Q: Which surface of the target does the binder cover?

A: The target is a thioredoxin family protein from Metamycoplasmataceae. The binder, a nanobody, covers a patch where the end of a helix and the following loop lie beside the edge of a β-sheet. The structures are predicted, and every verdict on binding comes from computing how good their interfaces look, with nothing measured.

Q: These are the sequences, numbered sequentially along each chain with no antibody scheme.

Target: MKKQMFEINSFNELENIIKSNKGILLIDFTSPACGPCLMLTPVLEKLVDENICSVASINILENRELAREFKISVTPTIAIAKDNKIIESFLGYQPFESWVEIIEKINASHNK

Starting nanobody: QVQLVESGGGLVQAGGSLRLSCAASGLTLSLFVVGWFRQAPGKEREFVAAITSGGSTKYADSVKGRFTISRDNSKNTQYLQMNSLKPEDTAVYYCAAAYLPGGYGPDRFSYWGQGTQVTVSS

Modelled complex:
Amino acid sequence: MKKQMFEINSFNELENIIKSNKGILLIDFTSPACGPCLMLTPVLEKLVDENICSVASINILENRELAREFKISVTPTIAIAKDNKIIESFLGYQPFESWVEIIEKINASHNK
Amino acid sequence: QVQLVESGGGLVQAGGSLRLSCAASGLTLSLFVVGWFRQAPGKEREFVAAITSGGSTKYADSVKGRFTISRDNSKNTQYLQMNSLKPEDTAVYYCAAAYLPGGYGPDRFSYWGQGTQVTVSS
């Protein structure tokens, strides 16, 4: 199945994507006013383009209630969802190779 | 409406045991990081224990080996088994839930119970 980049603007949209996504979904709590977020965008796009995972993007400046609900204090914050659950989260920028390693470890340990 | 309701607190002699419960409504605990914090008079709220949606556990050093966090998903309830209690364990114990794993400061938790008093006498 082709991996996609989603823009999320409500809790209901986020919940639906988590439930319907097959495989790993990265949830990117991001801001256009955040330098490391801008550096991360092309990394996430590459993950999608190489069919490694889907990404759900949440602009916290446009979705303040979501940011408050999830207690987002640092951008970027990346949560990883699999099997209808959020299973890990990470703060700050990481390069493409780091995400590949993280995703490979998750896939190996969960053995769907 | 999300509610977390603690029970099981009380007075116990040092060396004794208590089991705290936290029942949830309005959310499915198995999808969250669930945890316990405590606050003694005149002190800041401190982390005690947490269990992630994946089942990983974390304990404060002061309670390791004595306290056990667990979850019963069929009852939407989490528990803190407290053994070998000491007077310094005296505090109000709070149940809490967070969406995201990682970091166990109180600022990371979105939902809180009202607290249950635990008093350990010498």

How do they meet?

A: Mostly through the binder's CDR3 loop, where Y99, L100, P101, S110 and Y111 reach the target's helix at E69 and F70 and its strand from I86 to S89. S53 in CDR2 also meets that strand. Each variant is compared with the parent sequence, meaning the best design up to that point.

Q: What does S110G do in the binder's CDR3?

A: The serine hydrogen-bonds to the backbone of the target's E69. With glycine, computed binding goes down sharply, and no reliable pose emerges. Glycine has no hydroxyl and makes the chain more flexible, so it may cost both an anchor and some of the loop's shape.

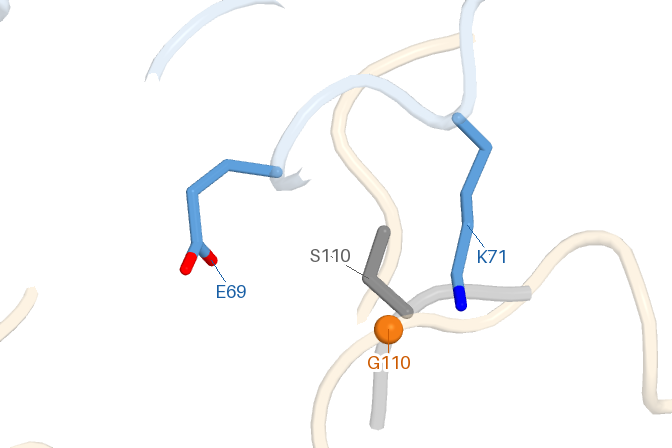
S110G near the target's E69 and K71, with the old side chain gray, the new one orange and target residues blue. In every panel, a dashed line is a polar contact in that particular model; the text counts only contacts that most of the models share.

Q: What about L100M, in the same loop?

A: The leucine rests against F70, I86 and S89 of the target, bridging helix and strand. The variant comes out far behind in the prediction. Methionine keeps only the contact with I86. It is also hydrophobic, but its slender, flexible chain probably fills this space less well than leucine's forked end.

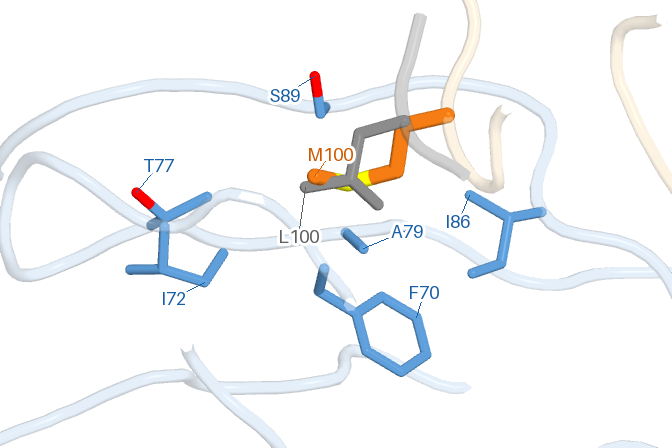
L100M among the target's F70, I72, T77, A79, I86 and S89.

Q: How does F109W fare?

A: This CDR3 phenylalanine only grazes the target's K71. The substitution is predicted to be harmful. Tryptophan makes the same faint contact, and the binder's P101 gains one with the target's S89, so the contacts do not explain the decline. The larger ring may sit awkwardly within the nanobody itself.

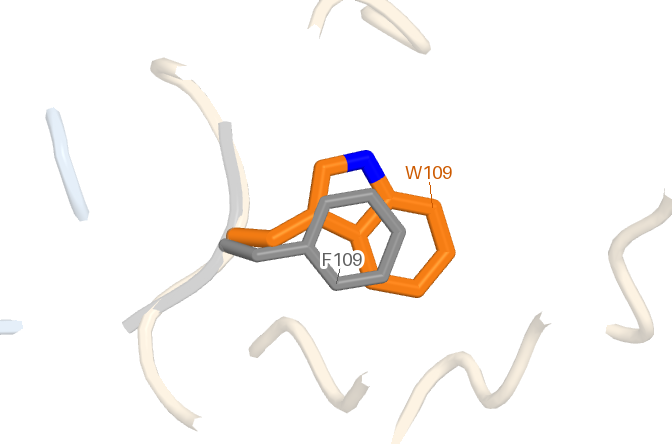
F109W, with no target residue close enough to be drawn.

Q: And F109Y?

A: Here the ring that brushes K71 acquires a hydroxyl. Computed binding stays about level, and the parent sequence is kept. Tyrosine still hardly reaches K71, while the binder's L100 loses its contact with the target's S89 at no evident cost. Keeping the six-membered ring may be enough to preserve this residue's role.

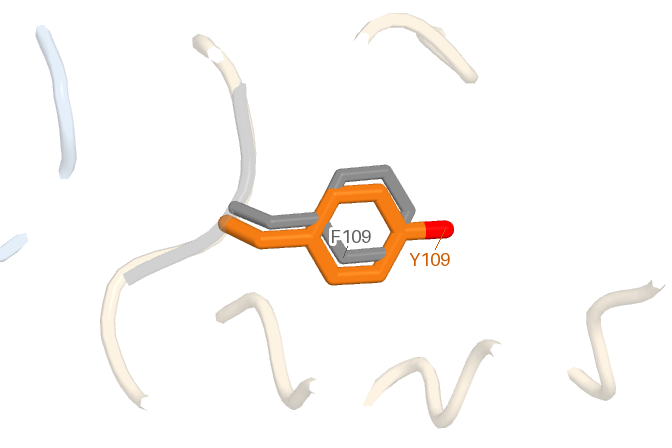
F109Y, with no target residue near enough to appear.

Q: What happens with L100T?

A: It replaces the leucine that lies against the target's F70, I86 and S89. The variant scores far below the parent sequence, and the prediction cannot settle on a placement. Threonine is shorter and partly polar, so it probably cannot span the largely hydrophobic gap between helix and strand.

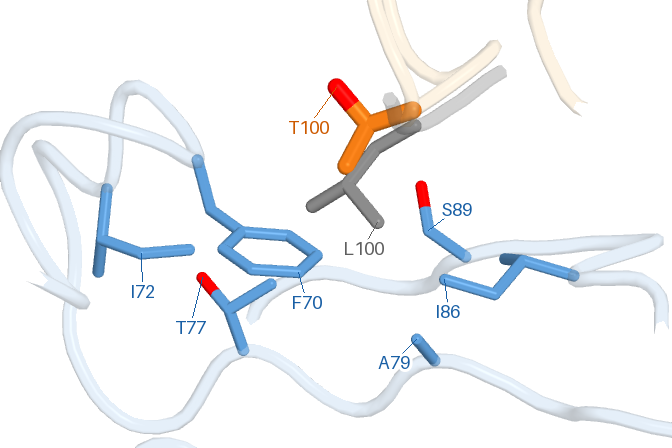
L100T overlaid on the parent's pose, with the target's F70, I72, T77, A79, I86 and S89.

Q: What is the effect of G105S?

A: The glycine lies in CDR3 and has no consistent contact with the target. Serine is predicted to be harmless, though it brings no gain and is not carried forward. It finds no steady partner either, which suggests that this part of the loop has room for a small side chain.

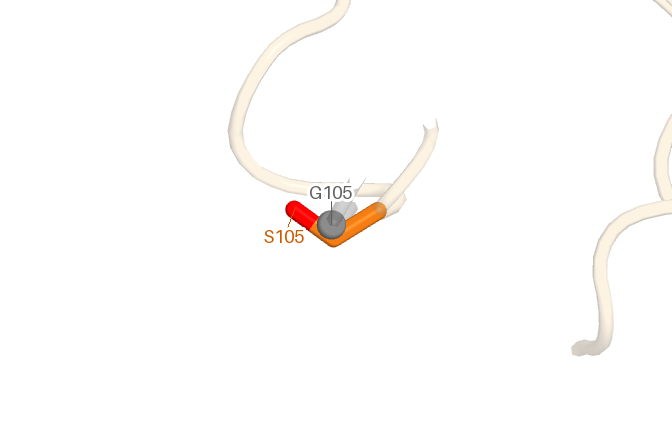
G105S, with no target residue within drawing range.

Q: How does L100I compare?

A: It exchanges the leucine touching the target's F70, I86 and S89 for its isomer. The variant comes out behind in the prediction. Isoleucine keeps F70 and reaches the target's F29, but lets go of I86 and S89. Branching nearer the backbone seems to shift its bulk away from the strand, so shape appears to matter even at equal size and similar hydrophobicity.

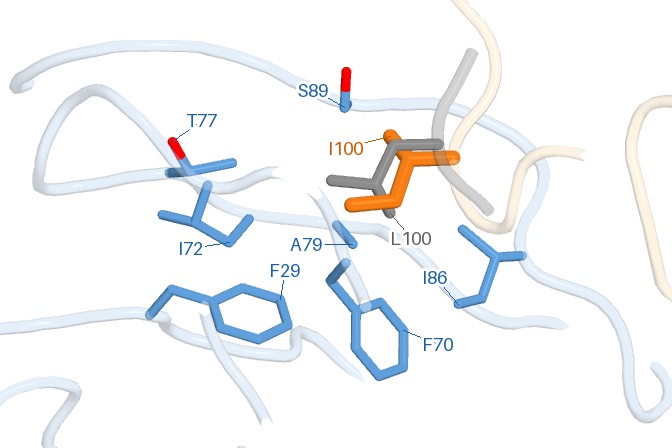
L100I with the target's F29, F70, I72, T77, A79, I86 and S89.

Q: What does Y99I do?

A: This CDR3 tyrosine lies against the target's F11, E69 and F70, and hydrogen-bonds to E69. Computed binding goes down steeply, leaving no dependable model of the complex. Isoleucine has neither a flat ring nor a hydrogen-bond donor in its side chain, and either loss could be responsible.

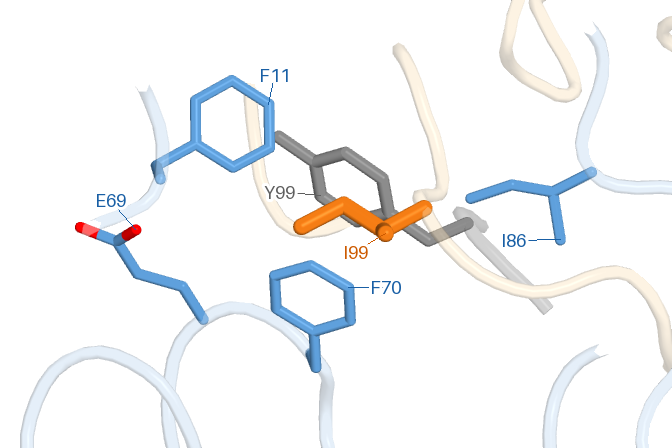
Y99I beside the target's F11, E69, F70 and I86.

Q: What about L100S?

A: A small polar residue takes the place of the leucine contacting the target's F70, I86 and S89. That is predicted to be very harmful, and the binder's position becomes uncertain. As with threonine, the likely trouble is too little nonpolar bulk to cover the target's hydrophobic side chains.

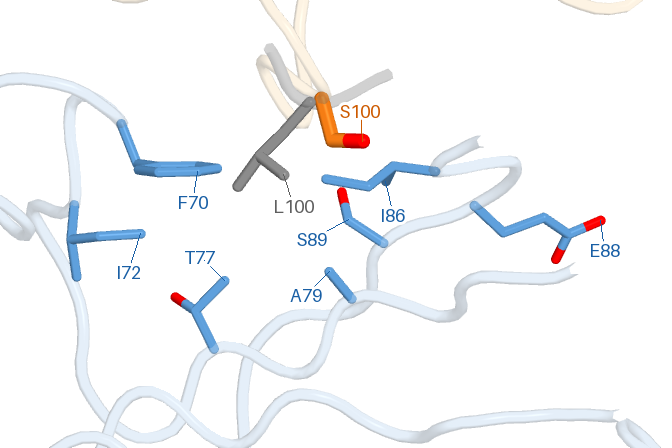
L100S placed on the parent's pose, with the target's F70, I72, T77, A79, I86, E88 and S89.

Q: How does S110Q turn out?

A: The serine's partner is the backbone of the target's E69. With glutamine, the design scores far below the parent sequence and has no convincing pose. Glutamine can form hydrogen bonds, but its amide sits farther from the main chain, probably too far out for such a close approach.

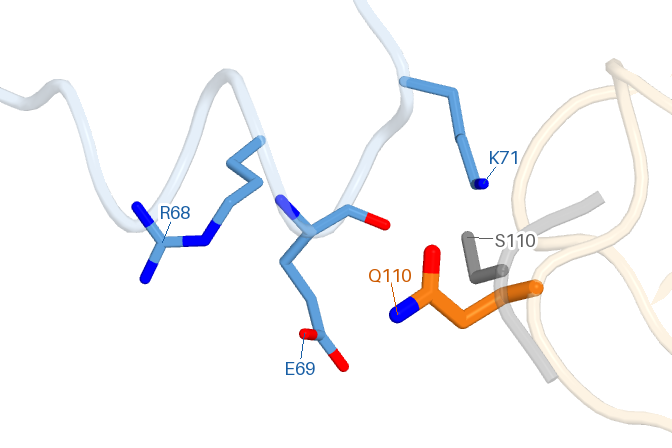
S110Q near the target's R68, E69 and K71.

Q: And P101R?

A: The CDR3 proline nestles against the target's I87 and E88, and a backbone hydrogen bond joins it to S89. The variant comes out a long way behind in the prediction, with no trustworthy binding arrangement. Arginine might in principle pair with E88, but proline's rigid ring probably holds the loop in shape against the strand, which a long, flexible residue would not do.

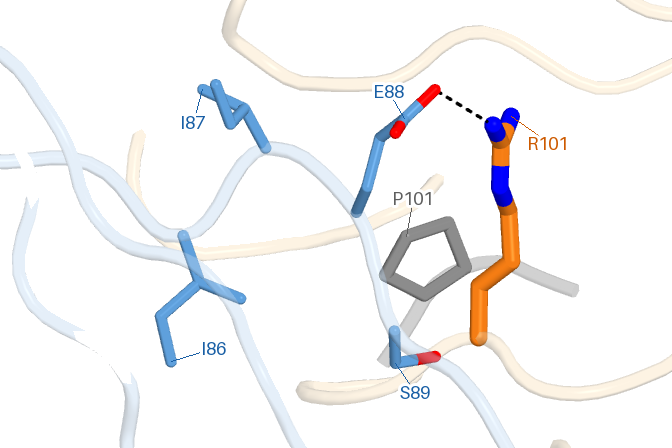
P101R alongside the target's I86, I87, E88 and S89.

Q: What happens with F109S?

A: The phenylalanine has just that glancing contact with the target's K71. Computed binding goes down heavily, and the complex can no longer be modelled with confidence. So faint a contact hardly accounts for this. Since tyrosine is tolerated and tryptophan less so, a ring of about phenylalanine's size may support CDR3 from within.

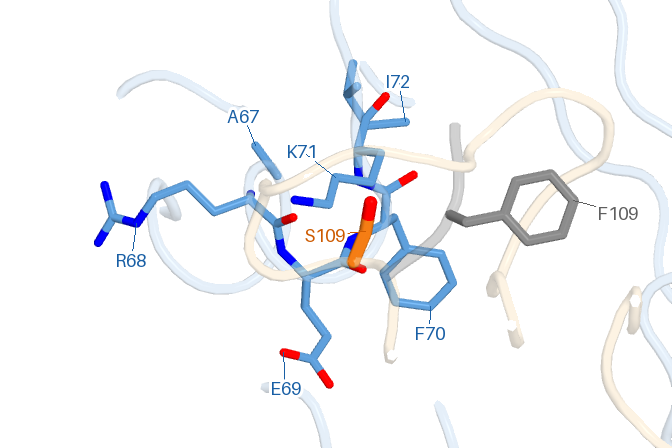
F109S superimposed on the parent's pose, with the target's stretch from A67 to I72.

Q: What does S110T do?

A: It adds a methyl group to the serine that hydrogen-bonds to the backbone of the target's E69. The substitution is predicted to be helpful, and this variant becomes the parent sequence. Threonine keeps the hydrogen bond and also presses against E69. Unlike glycine and glutamine, it holds a hydroxyl at serine's distance from the main chain, and the methyl probably makes the fit closer.

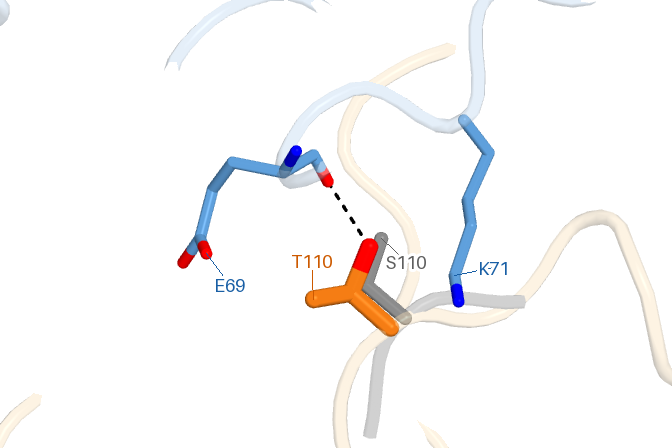
S110T next to the target's E69 and K71.

Q: With T110 in place, how does S53D in CDR2 fare?

A: In this parent sequence, the serine touches the target's K85 and hydrogen-bonds to the backbone of I86. The variant scores far below it, and no clear pose is found. A nearby lysine might seem to suit aspartate, but the larger, charged side chain may be hard to fit against the strand, where backbone carbonyl oxygens would repel it.

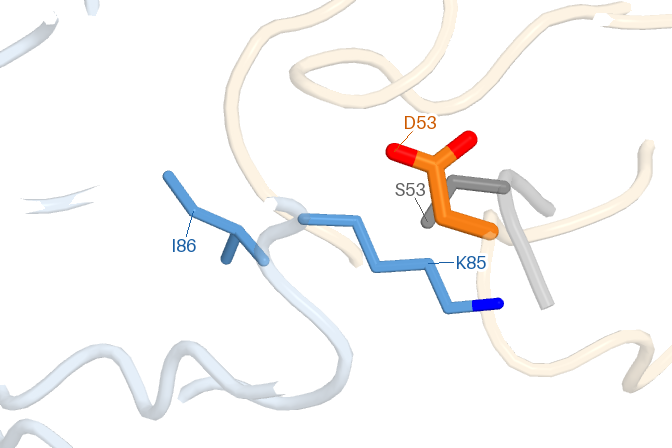
S53D beside the target's K85 and I86.

Q: What about Y99H?

A: In the parent sequence carrying T110, the tyrosine hydrogen-bonds to the target's E69 and lies against E69 and F70. With histidine, computed binding goes up, so this becomes the new parent sequence. Histidine makes the same contacts, which leaves the gain unexplained by them alone. It offers the flat ring and hydrogen-bond donor that isoleucine lacks, and its smaller size may fit better beside the glutamate.

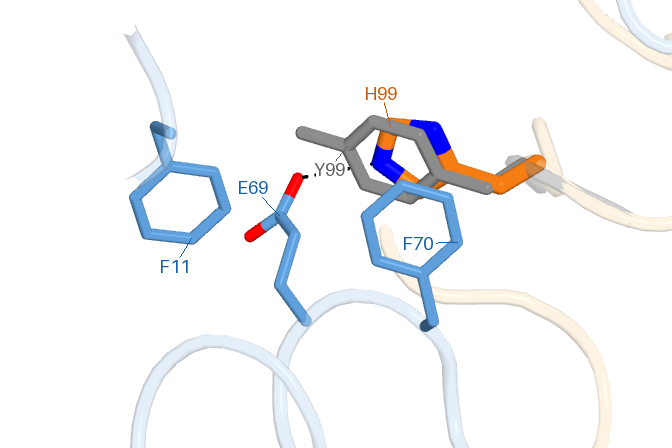
Y99H with the target's F11, E69 and F70.

Q: And S53A, with H99 and T110 both present?

A: Here the serine's contact is its hydrogen bond to the backbone of the target's I86. The variant comes out roughly even in the prediction and is not adopted. Alanine gives up the bond and leans on the target's K85 instead. Taken with the aspartate result, this suggests that being small and uncharged matters more here than having a hydroxyl.

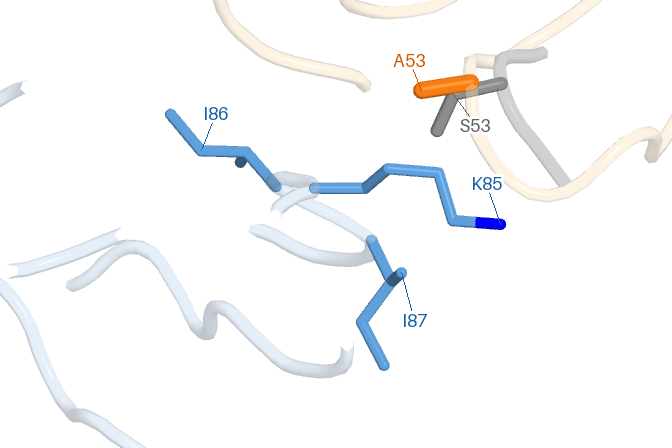
S53A near the target's K85, I86 and I87.

Q: Which design is best overall?

A: The one combining S110T and Y99H. It scores far above the starting nanobody, and its predicted interface is confident.

Its sequence is: QVQLVESGGGLVQAGGSLRLSCAASGLTLSLFVVGWFRQAPGKEREFVAAITSGGSTKYADSVKGRFTISRDNSKNTQYLQMNSLKPEDTAVYYCAAAHLPGGYGPDRFTYWGQGTQVTVSS

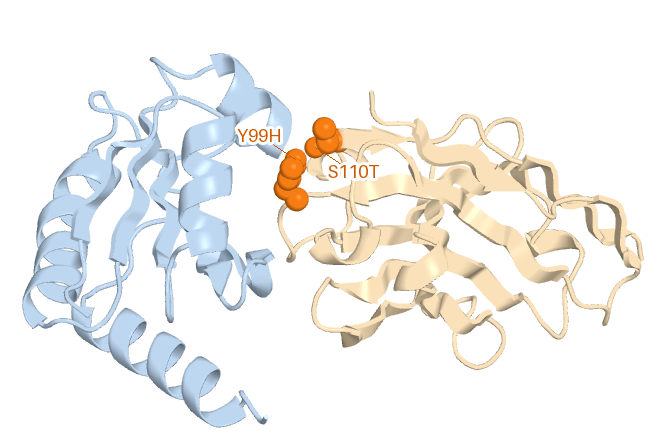
The whole final complex, with the target pale blue, the binder pale orange and the side chains that differ from the start as orange spheres.

Q: What does this target want from a binder?

A: The predictions favor a binder that surrounds the target's E69 with hydrogen bonds and close packing. That means a short hydroxyl-bearing residue at binder position 110, preferably threonine, and a hydrogen-bonding ring at 99, preferably histidine, which also covers the target's F70. The binder's Y111 bonds to E69 too, though no variant tests it.

Between helix and strand, they favor leucine at binder position 100, against the target's F70, I86 and S89, followed by proline at 101 with its backbone bond to S89. Position 53 suits a small neutral residue, serine or alanine, near the target's K85, which the binder's L31 in CDR1 also touches. Position 109 suits phenylalanine or tyrosine despite its minimal contact, and 105 accepts glycine or serine.

The predictions argue against glycine or glutamine at 110, isoleucine at 99, arginine at 101, aspartate at 53, and serine or tryptophan at 109. At 100, small polar residues are strongly disfavored, and even methionine and isoleucine fall short of leucine in computed binding.